A phenylalanine on a helix of the target, an SseB protein N-terminal domain-containing protein from Pseudomonadota, offers its ring to a 66-residue minibinder. Around it lie more greasy side chains, a glycine-rich loop and a strand with an accessible backbone. All structures and binding effects here are computational predictions, with no experimental measurements behind them.

The target sequence: MDEDQAKIIHALFSQPENIYSLLWWGDPEDNKINARSFIINGHDSIPIFAHESEAKSQIAGSGFEKDLVSVKPALLAAILQGMDYAILNPGGSRPIQFKTCAVAQYAENN

The starting binder: SREERFRAWAERQRRVVREELRGMSAGEAFPRIFRFAREVHARALEVSPELAESVNSKDPFLFRIQ

Computed backbone of the complex, before any changes:
């Protein structure tokens, strides 16, 4: 695991009561959580926000407003297993891209 | 139909966005994708509220830009 990615993953996942925002997708009759992902250059990628207000700002006018959900790190880690990359705070001052496989490695070691 | 014209326009714009994304980082790509989503939503609403809801809720492939 890259040291920079390890620090980012630790910051995201070391505090179990943190709240992150992401976009949910799926039929309401489906009992499964279906995070919205986007294919960027052939990779499944998921936007994640540390603050709900930033998420709302980025999606305003898109029709995605009703799809915004909040999750704790444990559920986020499970959601990320189906993705290739995550981008923390896209459109913000310091967007951070990381490989989702690093999250599984963090969970195994902590 | 108005819906058919909307979908043809959206597919043309999706291809334009795909080309723009080729030169972007993922951090830049999502703001561009969200801007595309806003354009699609506004245009779908001009056709009907039902189309706008259907596109956002049941057409995930429009926003999966390879």
């Amino acid at each position: 695991m890259d040291e920079d990615q390890a620090k980012i993953i630790h910051a995201l996942f070391s505090q179990p009561e943190n709240i992150y925002s992401l976009l949910w997708w799926g039929d309401p009759e489906d009992n499964k959580i279906n995070a919205r992902s986007f294919i960027i250059n052939g990779h499944d990628s998921i936007p994640i926000f540390a603050h709900e207000s930033e998420a709302k700002s980025q999606i305003a006018g898109s029709g995605f407003e009703k799809d915004l959900v909040s999750v704790k790190p444990a559920l986020l880690a499970a959601i990320l297993q189906g993705m290739d990359y995550a981008i923390l705070n896209p459109g913000g001052s310091r967007p951070i891209q990381f490989k989702t496989c690093a999250v599984a490695q963090y969970a195994e070691n902590n | 139909s108005r819906e058919e014209r909307f979908r043809a326009w959206a597919e043309r714009q999706r291809r334009v966005v795909r080309e723009e994304l080729r030169g972007m980082s993922a951090g830049e790509a999502f703001p561009r994708i969200f801007r595309f989503a806003r354009e699609v939503h506004a245009r779908a609403l001009e056709v009907s509220p039902e189309l706008a809801e259907s596109v956002n809720s049941k057409d995930p492939f429009l926003f999966r830009i390879q």

That ring is the target's Phe64. The binder's second helix lies across it and the target's Phe38, while the third helix and tail reach toward target residues Arg36, Ile39 and Lys66. Every mutation below is in the binder, and each trial is compared with the working design, the best so far.

Trial 1 puts lysine in place of Pro31, phenylalanine in place of Ile33 and phenylalanine in place of Ile65. Predicted affinity falls sharply. Position 31 loses the target's Pro90, position 33 trades target Ile40 for Phe64, and position 65 gives up its backbone hydrogen bond with target Ile39. Binder residues 29 and 30 also leave Ile40, suggesting that the helix has shifted.

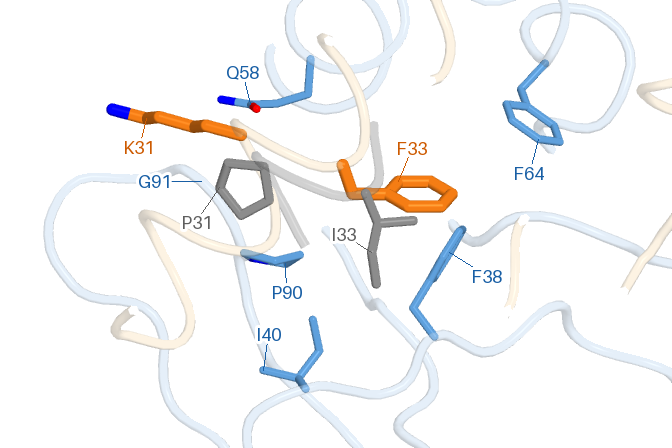
Lys31 and Phe33 near target Phe38, Ile40, Phe64 and Pro90, with old side chains gray, new ones orange and target residues blue. Each close-up shows one of several predicted models, with close polar atoms joined by dashes; the text goes by what most predictions agree on, which may be fewer bonds.

Trial 2 has aspartate in place of Phe34 and tryptophan in place of Pro60, and is predicted to bind far worse, with no reliable placement on the target. Phe34 had nestled among target Leu23, Pro47, Gln58, Ile59 and Phe64, while Pro60 rested on target Trp25. Burying a charge in that oily pocket is probably costly, though the bulky tryptophan may contribute.

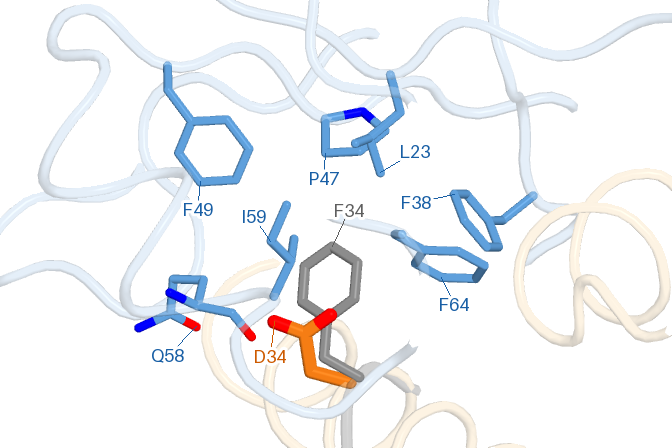
Aspartate in place of Phe34, overlaid on the earlier pose near target Leu23, Ile59 and Phe64.

With phenylalanine in place of Arg64 and glutamate in place of Gln66 in trial 3, predicted binding is essentially unchanged. The ring keeps arginine's contact with target Ile39 but loses the hydrogen bonds to target Ser37 and the salt bridge to Asp44. Glu66 only grazes Ile39. Those polar links seem dispensable, perhaps because water competes for them. The working design stays.

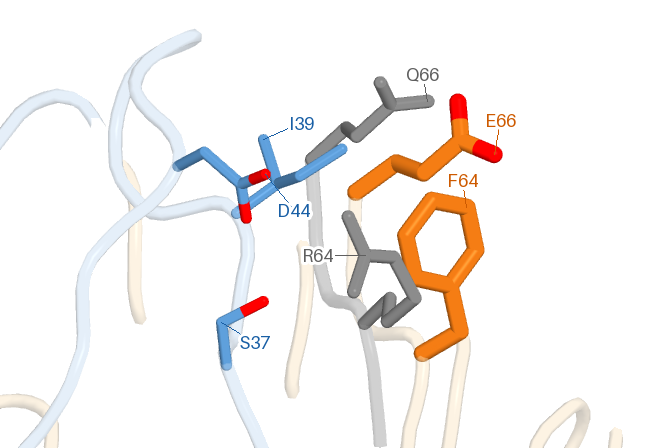
Phe64 and Glu66 of the binder beside target Ser37, Ile39 and Asp44.

Trial 4 places leucine in place of Ala37 and methionine in place of Pro60. The predicted effect is negative. Leucine adds target Phe38 to alanine's contact with Phe64, and methionine moves from target Trp25 to Phe64. Meanwhile the binder's Phe34 loses target Leu23 and Phe64, so the larger newcomers may be crowding it out.

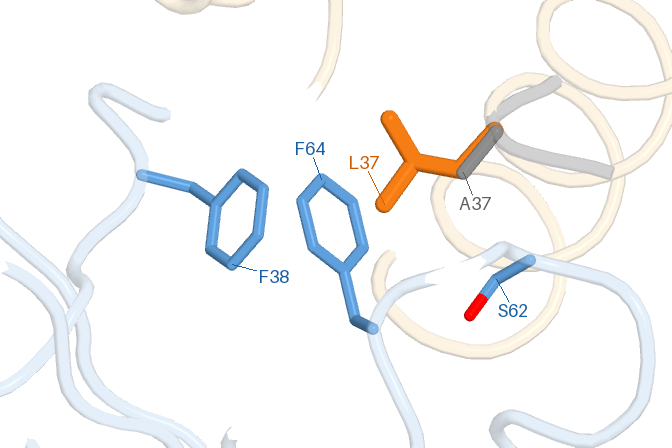
Leucine in place of Ala37, by target Phe38, Ser62 and Phe64.

Trial 5 combines arginine in place of Ala37, arginine in place of His41 and glutamate in place of Asn56. Predicted binding is greatly reduced, and the model cannot settle on a complex. The original residues lay against the target's Ser62, Gly63 and Phe64, with Asn56 hydrogen bonding to backbone there. Long, charged side chains may not all fit against that turn.

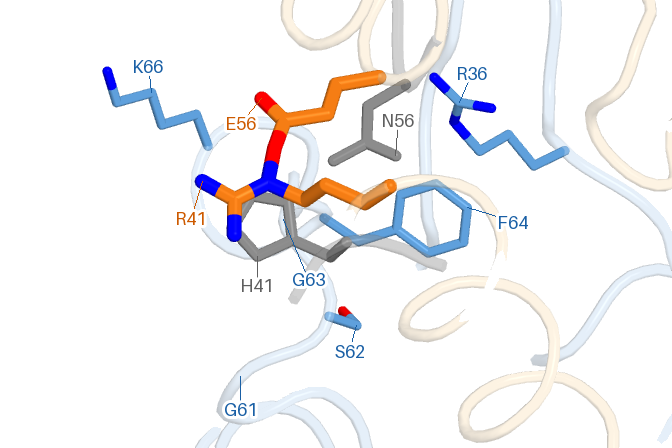
Glu56 and Arg41 near target Arg36, Ser62, Gly63 and Phe64.

In trial 6, tyrosine in place of Phe30, leucine in place of Ala37 and glutamine in place of Arg38 make predicted affinity fall steeply. No dependable pose emerges. Phe30 had sat among target Phe38, Ile40, Pro47 and Ile87, where a hydroxyl may lack a partner, and Arg38 had bonded to the backbone of target Gln58. Any of the mutations could be responsible.

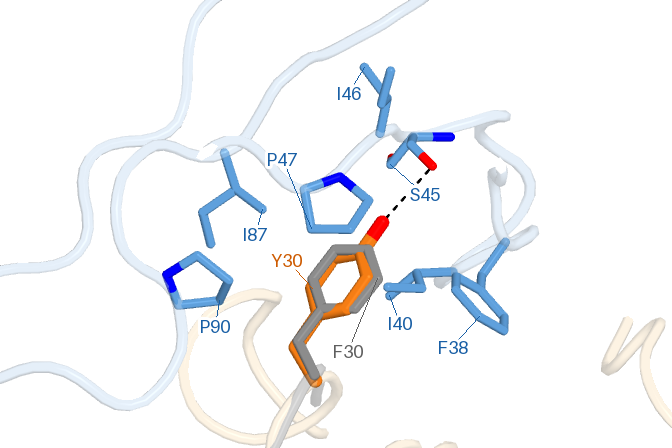
Tyrosine in place of Phe30, among target Phe38, Ile40, Pro47 and Ile87.

Trial 7 brings aspartate in place of Ser25, leucine in place of Phe30 and methionine in place of Ile65. Predicted affinity rises. Leucine lets go of target Ser45 and Ile46 but keeps the rest of the hydrophobic patch, and the backbone of binder residues 23 and 24 now bonds to target Asn41. Asp25 has no steady partner, and Met65 loses the backbone bond with target Ile39. A smaller residue at 30 may let the helix settle, though its effect is not isolated. This becomes the working design.

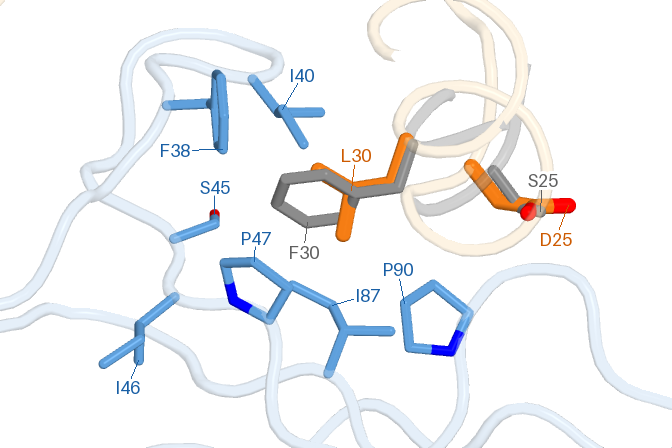
Leu30 and Asp25, with target Phe38, Ile40, Pro47 and Ile87.

Trial 8, with leucine in place of Met24, arginine in place of Lys58 and asparagine in place of Asp59, is predicted to bind much worse. Leu24 keeps the backbone bond to target Asn41, while positions 58 and 59 lose only glancing contact with target Arg36. Nearby, the binder's Ser57 and His41 each lose a hydrogen bond, but the contacts do not explain so large a drop.

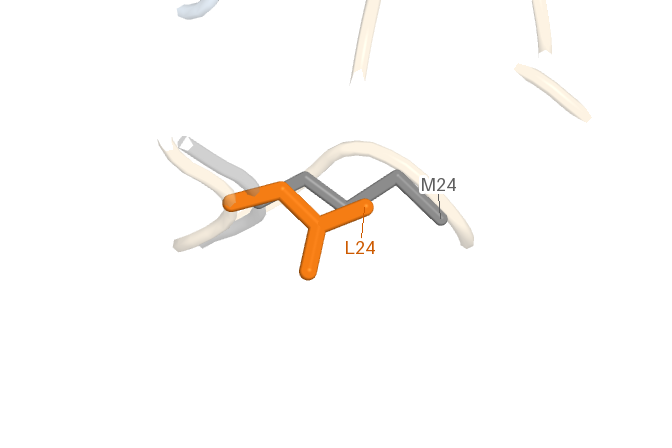
Leucine in place of Met24, with no target residue close enough to draw.

Trial 9 introduces arginine in place of Asn56, arginine in place of Lys58 and lysine in place of Phe61. The predicted effect is positive. Arg56 keeps the backbone bond to target Arg36 and, despite nearing that like charge, stretches along target Gly63 and Lys66 to form a salt bridge with Asp67. Neither Arg58 nor Lys61 holds a steady contact, making the new bridge the likeliest explanation. All three mutations are carried forward.

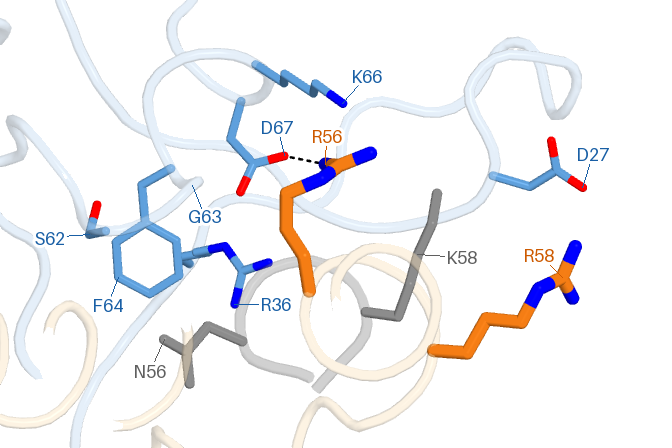
Arg56 and Arg58 near target Arg36, Lys66 and Asp67.

Trial 10 uses asparagine in place of Arg38, tyrosine in place of Phe63 and histidine in place of Arg64, and predicted binding is reduced. Asn38 bonds to the backbone of target Ala60 instead of Gln58 and covers less of that loop. Tyr63 adds target Phe38, while His64 loses target Ser37 and Asp44. Since trial 3 tolerated losing those last links, the shorter residue at 38 is a plausible cause.

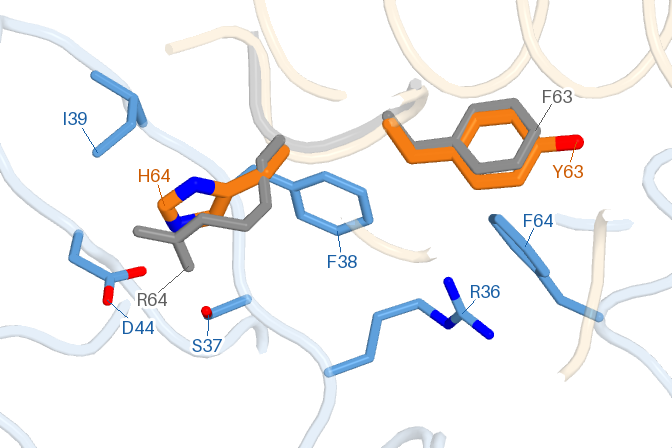
His64 and Tyr63 beside target Ser37, Phe38, Ile39 and Asp44.

Histidine in place of Ala26, valine in place of Phe34 and asparagine in place of Arg64 make up trial 11. Predicted affinity falls a long way. His26 finds target Pro95 and Gln97, and Asn64 retains only a backbone bond with target Ile39. Valine reaches just Ile59 of the target pocket that phenylalanine filled, and the resulting hollow probably outweighs the new contacts.

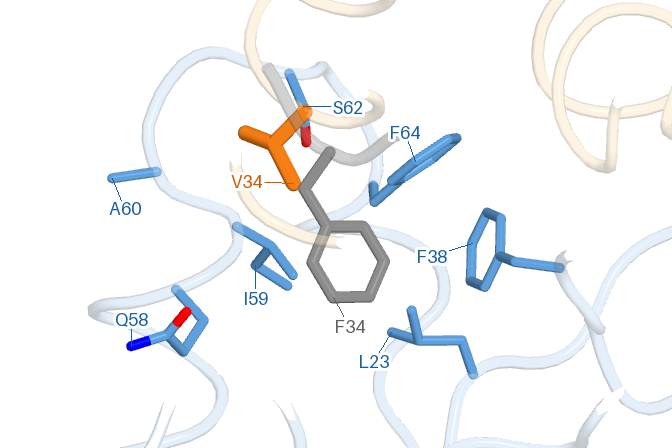
Valine in place of Phe34, facing target Leu23, Phe38, Ile59 and Phe64.

Trial 12 pairs alanine in place of Pro31 with isoleucine in place of Arg56. The predicted effect is strongly negative. Ala31 leaves the target's Pro90, and Ile56 touches only target Gly63, giving up both the Asp67 salt bridge and the backbone bond to Arg36. A short, branched hydrocarbon seems ill suited to this charged patch.

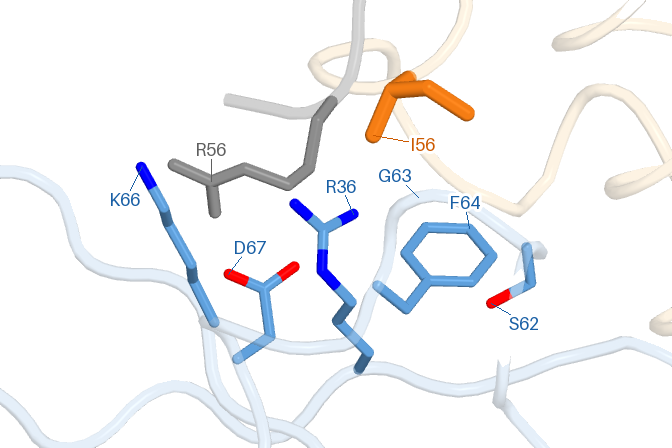
Isoleucine in place of Arg56, near target Arg36, Gly63 and Asp67.

For trial 13, the mutations are leucine in place of Phe34 and glutamate in place of Arg56. Predicted binding is severely reduced, and no convincing complex forms. Leucine is hydrophobic but may underfill the ring's pocket, while glutamate would bring a negative charge toward target Asp67, arginine's former partner.

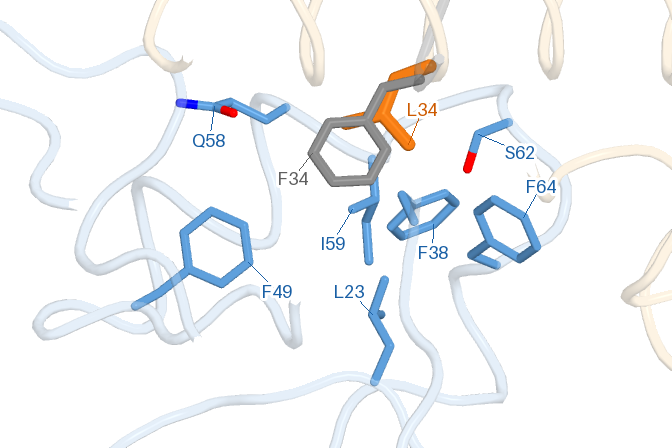
Leucine in place of Phe34, among target Leu23, Phe38, Phe49 and Phe64.

Trial 14 sets isoleucine in place of Ala37, tryptophan in place of Glu53 and tryptophan in place of Arg64. It is predicted to bind far worse, leaving its position on the target uncertain. Isoleucine adds bulk where alanine met target Phe64, and the tryptophans remove the charges that paired with target Lys66 and Asp44. Crowding and lost charge pairing could both matter.

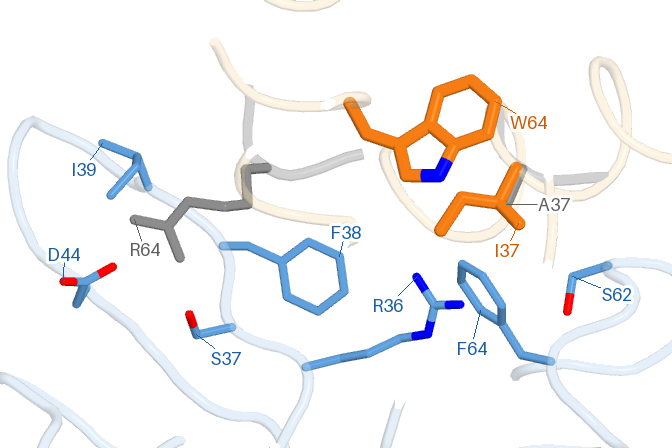
Trp64 and Ile37, overlaid on the earlier pose near target Phe38, Asp44 and Phe64.

With phenylalanine in place of Leu30, alanine in place of Arg56 and leucine in place of Pro60 in trial 15, predicted affinity falls heavily and no pose can be trusted. The starting design accommodated Phe30, so suspicion falls more on the others. Alanine cannot bridge to target Asp67, and leucine lacks the rigid proline ring that sat on target Trp25.

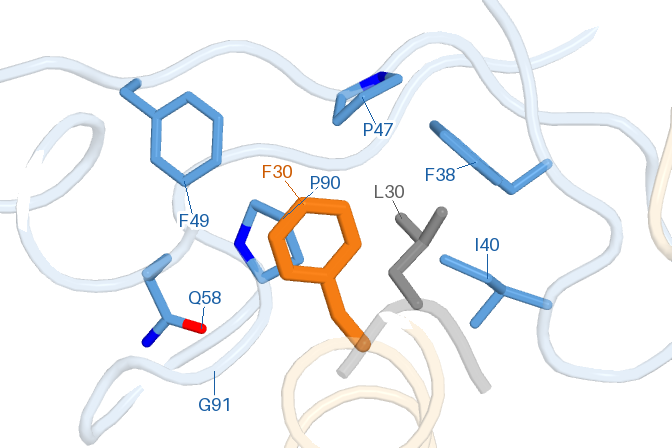
Phenylalanine in place of Leu30, near target Phe38, Ile40 and Pro47.

Trial 16 puts alanine in place of Pro31 and isoleucine in place of Met65. Predicted binding is improved, and both mutations are kept. Ala31 gives up target Pro90, and Ile65, like methionine, merely brushes target Ile39, so the contacts do not account for the gain. Alanine may simply suit the helix better than proline. Its presence here also points to Ile56 as the main liability in trial 12.

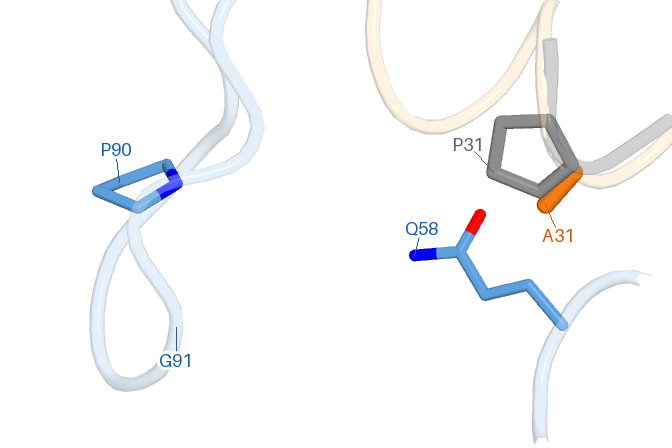
Alanine in place of Pro31, near target Gln58, Pro90 and Gly91.

This is the best design overall, predicted to bind far better than the start, with a confidently modelled interface: SREERFRAWAERQRRVVREELRGMDAGEALARIFRFAREVHARALEVSPELAESVRSRDPKLFRIQ

It carries Asp25, Leu30, Ala31, Arg56, Arg58 and Lys61. In this model, Asp25 and Arg58 also form salt bridges with target Arg94 and Glu29, respectively.

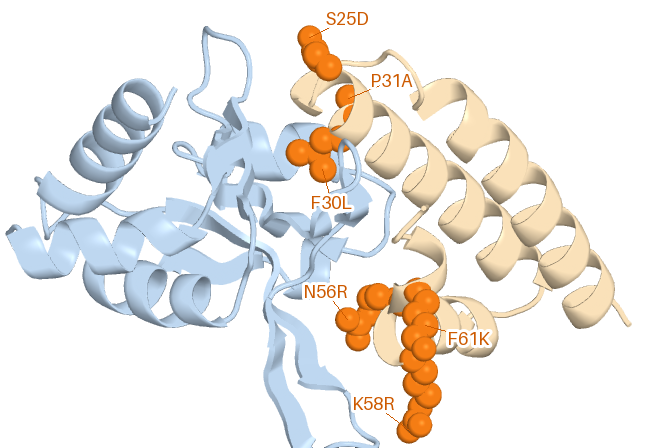
The final complex, with the target pale blue, the binder pale orange and side chains that differ from the start as orange spheres.

For this target, the predictions favor a hydrophobic center built on binder Phe34, filling the pocket formed by target Leu23, Phe38, Phe49, Ile59 and Phe64. Leucine at 30, isoleucine at 33 and phenylalanine at 63 cover target Phe38, with a small alanine at 37 against Phe64 and proline at 60 on Trp25. Around that center they favor long, charged side chains: arginine at 38 along the target's glycine-rich loop, glutamate at 53 for Lys66 and arginine at 56 for Asp67. Binder position 64 appears more forgiving.

The predictions argue against smaller or charged residues at 34, added bulk at 37, replacing Pro60, and acidic or hydrophobic residues at 56. Because mutations always came in groups, these preferences are inferences, strongest where several trials agree.